Minibinder mutations against the FimD/PapC N-terminal domain

Target, an Escherichia coli FimD/PapC N-terminal domain-containing protein: PFLLENGTSVADLSRFERGNHQPAGVYRVDLWRNDEFIGSQDIVFESTTENTGDKSGGLMPCFNQVLLERIGLNSSAFPELAQQQNNKCINLLKAVPDATINFDFAAMRLNITIPQIALLSSAH

Starting minibinder, 68 residues: SDSERLAAVGADLFEIFRDDYRRNGYGLSYRAFRRELERRYGITDPRKIRTLFAFVHYLLEEDAAAAQ

This is the structural model for those sequences.
């Protein structure tokens, strides 16, 4: 019971105790934009070396067009986003340098800040 | 030891989640995992939960990769 069929030892947990190597995958998170709660949803996360907060578990959300629209980003205003159309995950921080991402893994809370100029017009 | 107890808990949880993970390919839910840890083992320490989540996920991924 302590070994997998392939002989993997399960006794040594030290490699998992650092807290900054949480697995990539889909997580149901509470999504906040500019301190406003948008809703809970499933978001794909990937491992990252970028700073998404001390509590992020080493994870970055995978931005796709749907998520960018959900947070209200005016994608047509940022040429770097067009250059990333075929990327699996869009690099928001490169495209919108004043944006920040903070993920709290234990709370399952994702906080994204984007500058007002980056938001879709409030003409609606 | 506490480490050996946690490893045994992780192995038990791996067995519980393995078939569902194989079928669906996704989505070991952190919140569901935390709930099962509390319900089955009384574990609520966030550090232990994070350690076990990473460990069990590692086992699930290794198992899925071996099955191809």
């Amino acid at each position: 019971p302590f070994l997998l069929e392939n002989g993997t030892s399960v006794a040594d947990l030290s490699r998992f105790e650092r807290g900054n190597h949480q697995p990539a995958g889909v997580y149901r998170v509470d999504l906040w934009r500019n301190d406003e709660f948008i809703g809970s949803q499933d978001i794909v996360f990937e491992s990252t070396t970028e700073n998404t907060g001390d509590k992020s578990g080493g994870l970055m959300p995978c931005f796709n067009q749907v998520l960018l629209e959900r947070i209200g980003l005016n994608s047509s205003a940022f040429p770097e986003l067009a250059q990333q159309q075929n990327n699996k995950c869009i690099n928001l921080l490169k495209a919108v340098p004043d944006a920040t991402i903070n993920f709290d893994f234990a709370a399952m809370r994702l906080n994204i800040t984007i500058p007002q100029i980056a938001l879709l017009s409030s003409a609606h | 030891s506490d480490s050996e107890r946690l490893a045994a808990v992780g192995a038990d949880l791996f067995e519980i989640f393995r078939d569902d993970y194989r079928r669906n390919g996704y989505g070991l839910s952190y919140r569901a995992f935390r709930r099962e840890l509390e319900r089955r083992y009384g574990i609520t320490d966030p550090r232990k939960i994070r350690t076990l989540f990473a460990f069990v996920h590692y086992l699930l991924e290794e198992d899925a990769a071996a099955a191809q």

The target site combined nonpolar and aromatic residues (F2, L13, F16, P23, V26, Y27, V44, F105, M108) with polar and charged ones (E17, Q22, R28, K88). All structures and binding effects described here were inferred by computation, not observed in experiments.

Each step mutated the reference, meaning the best design so far. The first reference was the starting binder, which could not be placed reliably on the target.

1. A7→D and A8→S in helix 1, with Y58→N in helix 3, gave a poorer predicted binder. All three made the binder more polar, but without a dependable pose, no contact could account for the decline.

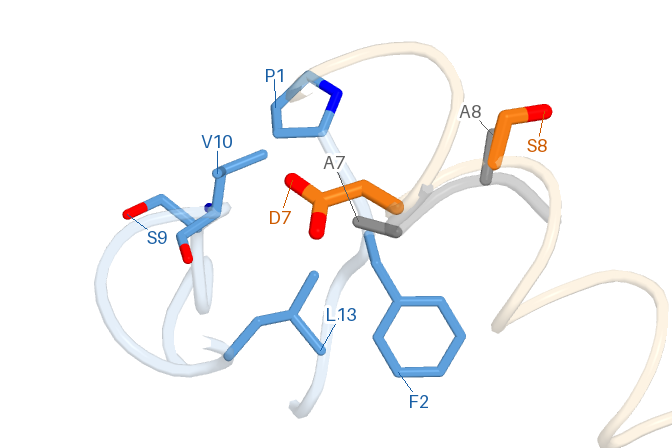
A7→D and A8→S near target F2, V10 and L13, with the old binder overlaid on the new pose, old side chains gray, new ones orange and target residues blue. Throughout, dashed lines are the polar contacts of just the one model drawn; some don't hold up in repeat predictions, and the text doesn't count them.

2. With R50→H, A54→G and F55→L, the design was a poorer predicted binder than the reference. Its placement remained uncertain. All three lay in helix 3, which glycine may have destabilized, though their effects could not be separated.

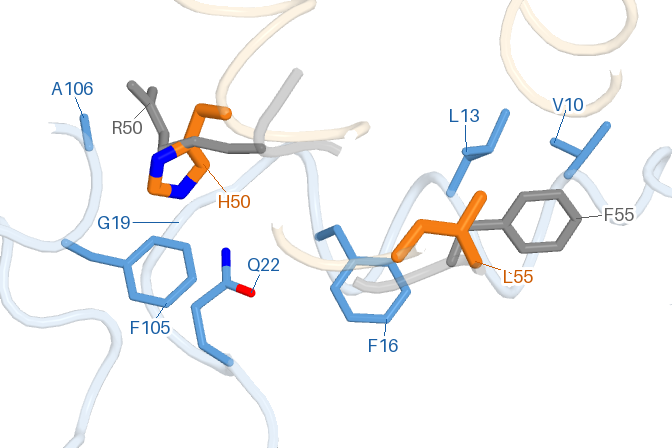
R50→H and F55→L beside target L13, F16, Q22 and F105.

3. F14→L, R34→Q and Y58→L, one in each helix, produced a poorer predicted binder. Two aromatic rings and a positive charge were removed, with no reliable interface to show which mattered.

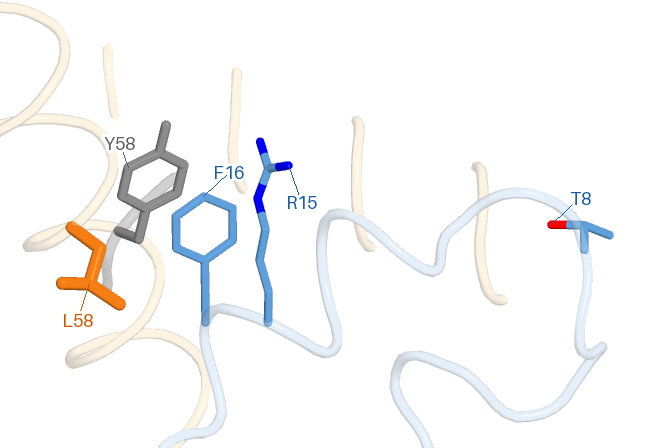
Y58→L with target T8, R15 and F16.

4. Combining T51→A, A54→V and Y58→M in helix 3 made a poorer predicted binder. The helix lost two hydroxyl groups and gained bulk at position 54, but the docking was too uncertain to explain the result.

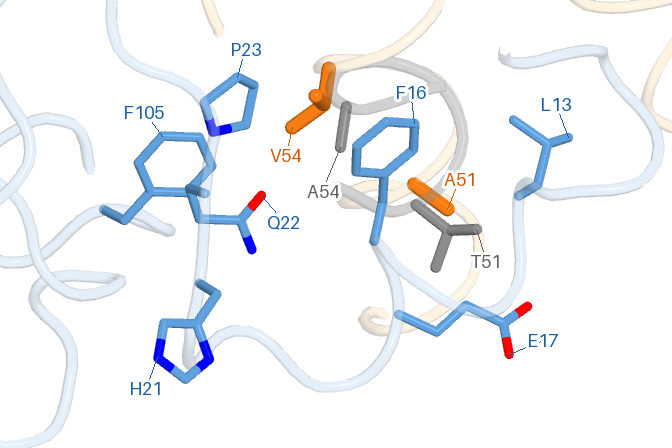
A54→V and T51→A near target F16, E17, Q22 and P23.

5. The variant carrying Y30→R, R50→D and F55→H was a poorer predicted binder. It added a charge to helix 2 and reversed one on helix 3, again without settling into a clear pose.

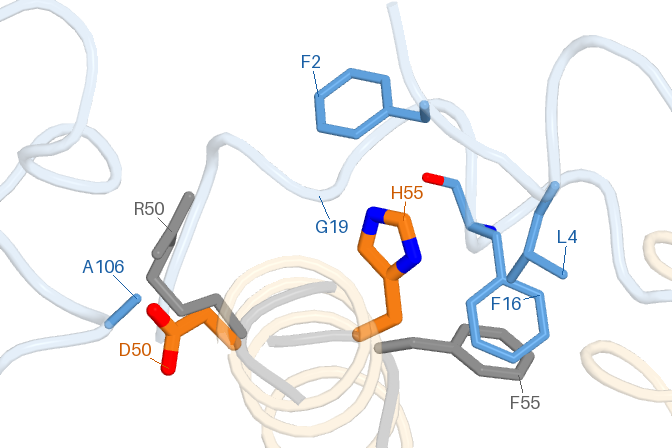
F55→H and R50→D near target F2, F16 and G19, with the old binder overlaid on the new pose.

6. S3→Q alone gave a comparable predicted binder and was not kept. A longer polar side chain at the start of helix 1 left the placement unresolved.

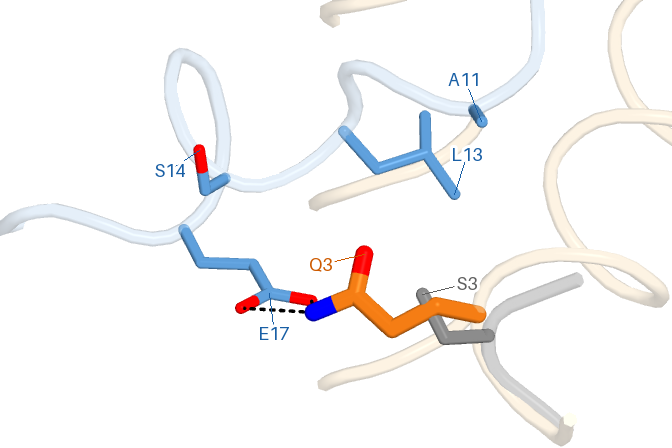
S3→Q beside target A11, L13, S14 and E17.

7. After A8→M, F53→Y and Y58→W, the design was about as good a predicted binder as before. Larger side chains on helices 1 and 3 brought no definite pose, and the starting sequence remained the reference.

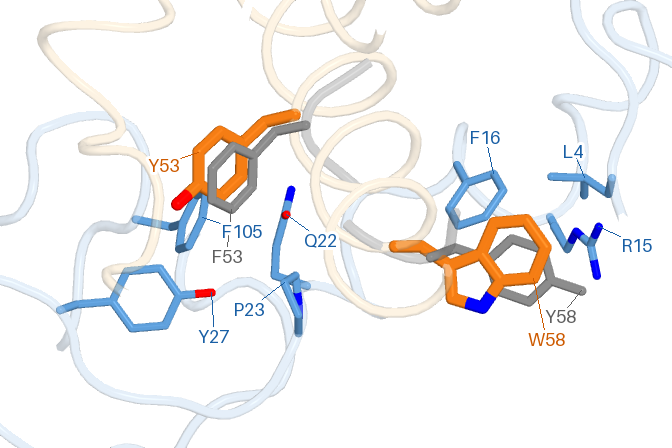
F53→Y and Y58→W with target F16, P23, Y27 and F105.

8. E4→A, R31→N and F53→W yielded a better predicted binder, which became the reference. An interface could now be read. On helix 3, W53 rested against target P23, Y27 and F105 and hydrogen-bonded to Y27. Binder N31, on helix 2, grazed target R28, while binder A4 made no lasting contact. Tryptophan offers a broad ring and an NH donor that phenylalanine lacks, plausibly suiting this aromatic patch, but its contribution was not isolated.

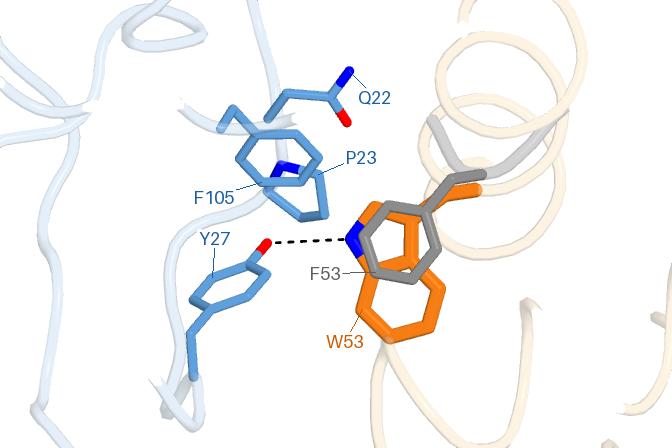
F53→W among target Q22, P23, Y27 and F105.

9. Y26→H, in the loop before helix 2, made a far better predicted binder and was carried forward. The tyrosine had held no steady contact, whereas the histidine lay against target V44. Binder L28 and Y30 also gained backbone hydrogen bonds to the backbone of target V26, and binder N31 bonded to the backbone of target R28. The smaller ring may have let the loop settle along this target strand.

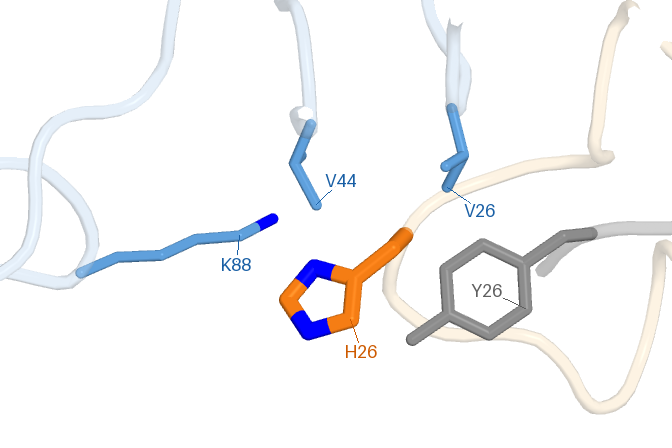
Y26→H near target V26, V44 and K88, with the old binder overlaid on the new pose.

10. N31→S, A54→S and E62→D together gave a far poorer predicted binder. S31 lost the asparagine's hold on target R28, and binder L28 lost its bond to target V26. S54 still touched target F16 and added a hydrogen bond to target Q22, while binder position 62 stayed out of contact. New packing on target F2 and V10 apparently failed to offset the losses along the strand.

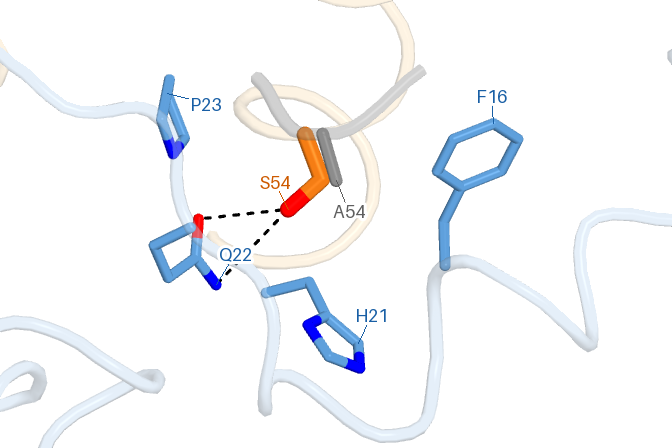
A54→S beside target F16, H21, Q22 and P23.

11. The loop mutation G25→A left a much poorer predicted binder. Neither residue contacted the target steadily, yet the hydrogen bonds from binder L28, Y30 and N31 to the target strand all disappeared, even as helix 3 gained contacts with target Q22 and F105. Alanine allows fewer backbone shapes than glycine, so it may have repositioned the loop in this sequence.

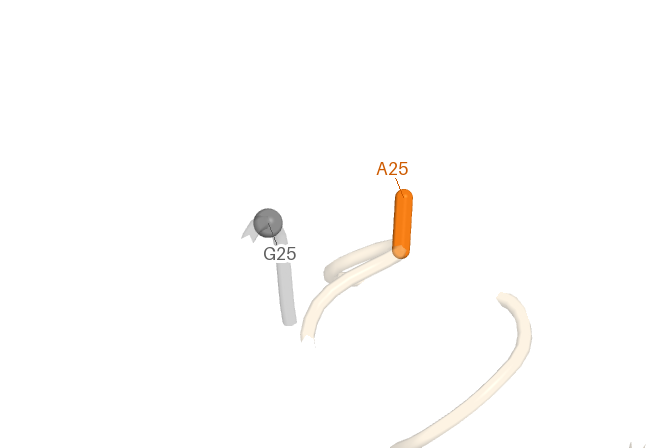
G25→A, with the old binder overlaid on the new pose and no target residue near enough to draw.

12. With Y30→L in helix 2, the design was a far poorer predicted binder. Leucine still reached target Y27, F105 and M108, but the pose shifted, both backbone bonds to target V26 were lost, and binder N31 left target R28. Hydrophobic contact alone seemed insufficient: the flat ring may have held the binder backbone where it could pair with the strand.

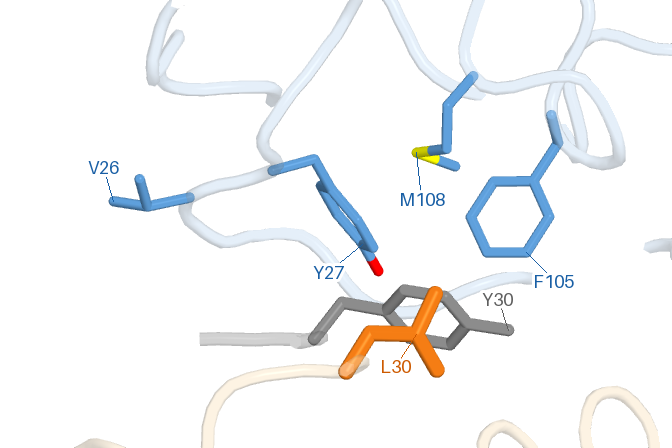
Y30→L against target V26, Y27, F105 and M108.

13. N31→S, now on its own, resulted in a much poorer predicted binder. Serine neither touched target R28 nor bonded to its backbone, probably because it was too short. The binder shifted, and its L28 and Y30 lost their bonds to target V26. This mutation could therefore have been enough to cause the decline in step 10.

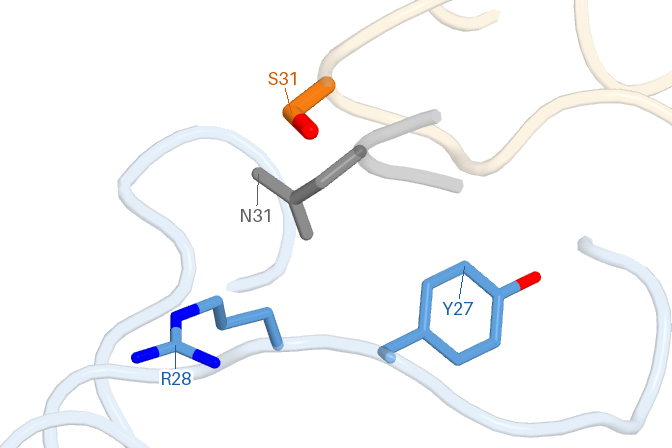
N31→S near target Y27 and R28.

14. S3→N, with the reversions A4→E and H26→Y, made a far poorer predicted binder. Where serine had only brushed target A11 and L13, N3 hydrogen-bonded to their backbones, and E4 gained contact with target V10. However, Y26 lost target V44, the pose moved, and the bonds to target V26 and R28 vanished. This mirrored step 9, suggesting tyrosine as the main cause.

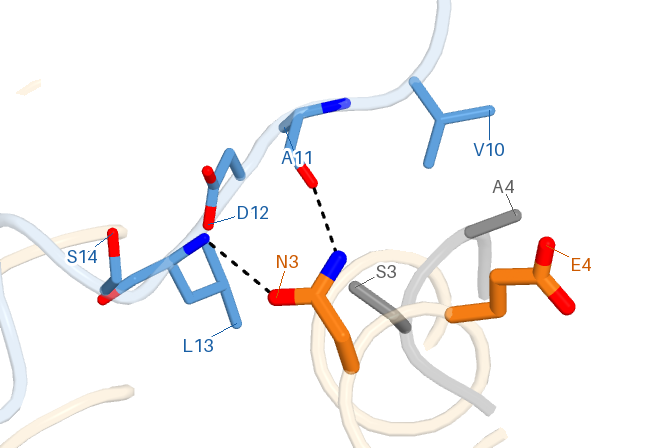
S3→N and A4→E beside target V10, A11 and L13.

15. T51→R in helix 3 turned the reference into a much poorer predicted binder. Threonine had touched both F16 and E17 on the target. Arginine formed a salt bridge with E17 but gave up F16, and binder N31 detached from target R28. Binder H26 picked up target A24 and E46. Even so, a compact residue at position 51 appeared more useful than a charge pair.

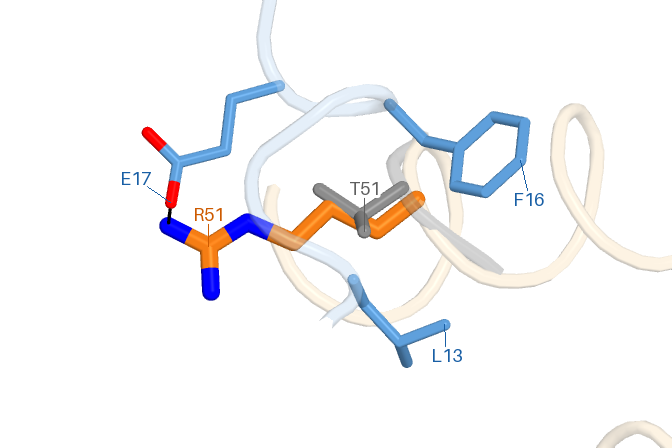
T51→R with target L13, F16 and E17.

16. F55→H, on the same helix, gave a far poorer predicted binder. Histidine kept the contacts with target L13 and F16 and added target T8. Binder H26 and H57 gained hydrogen bonds to target E46 and A24, respectively, while binder N31 stopped packing against target R28. These contacts did not readily explain so large a drop, though burying a polar ring against nonpolar side chains may have been costly.

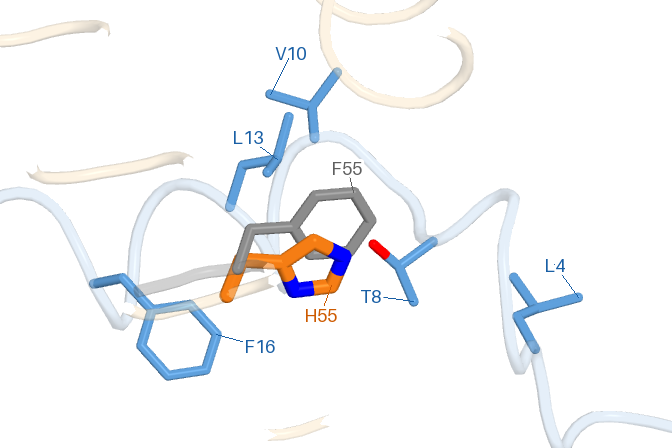
F55→H among target T8, V10, L13 and F16.

17. S3→Q, G25→A and Y41→F produced a better predicted binder, and all three were kept. Q3 packed against target L13, which serine had only grazed. A25 made slight contact with target K88, where glycine had made none, and position 41 in binder helix 2 stayed off the interface. S3→Q had been neutral in the starting design, and G25→A alone had been very damaging, yet here the strand bonds survived. The effects seemed to depend on context, and the contacts did not show why alanine was now tolerated.

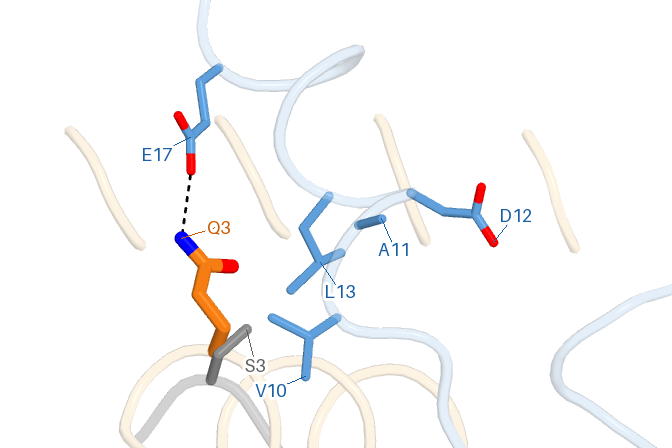
S3→Q near target V10, A11, L13 and E17.

The design from step 17 was the best overall, a far better predicted binder than the start, with a confidently modelled interface. It carried S3→Q, E4→A, G25→A, Y26→H, R31→N, Y41→F and F53→W.

Final sequence: SDQARLAAVGADLFEIFRDDYRRNAHGLSYNAFRRELERRFGITDPRKIRTLWAFVHYLLEEDAAAAQ

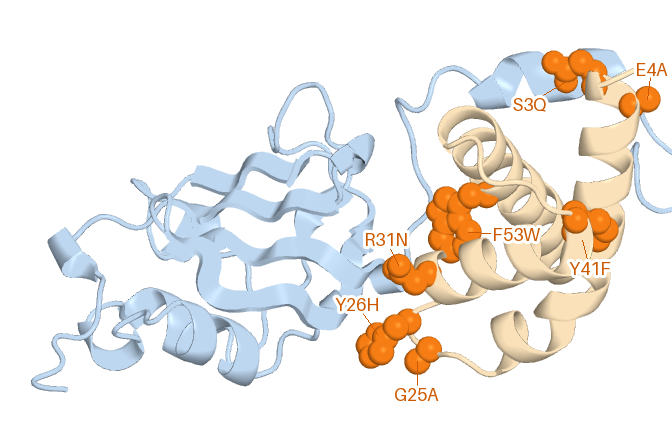
The final complex, with the target pale blue, the binder pale orange and side chains that differ from the start as orange spheres.

The predictions favored a binder that paired with the target strand. Binder L28 and Y30 bonded backbone to backbone with target V26, and binder N31 reached the backbone of target R28. The preferred binder side chains here were histidine at 26 against target V44, an aromatic ring at 30 against target Y27, F105 and M108, and an amide at 31.

They also favored a largely nonpolar face on helix 3. Binder W53 covered target P23 and Y27, while compact T51 and A54 and aromatic F55 and Y58 gathered around target F16. Binder R50 lay across target G19, Q22 and F105, and binder H57 and Q3 met target P23 and L13, respectively. On this helix, only positions 51 and 55 were tested singly.

The predictions disfavored tyrosine at binder position 26, leucine at 30, serine at 31, arginine at 51, histidine at 55, and alanine at 25 introduced alone. New hydrogen bonds or a salt bridge elsewhere did not compensate when contacts with the target strand were lost.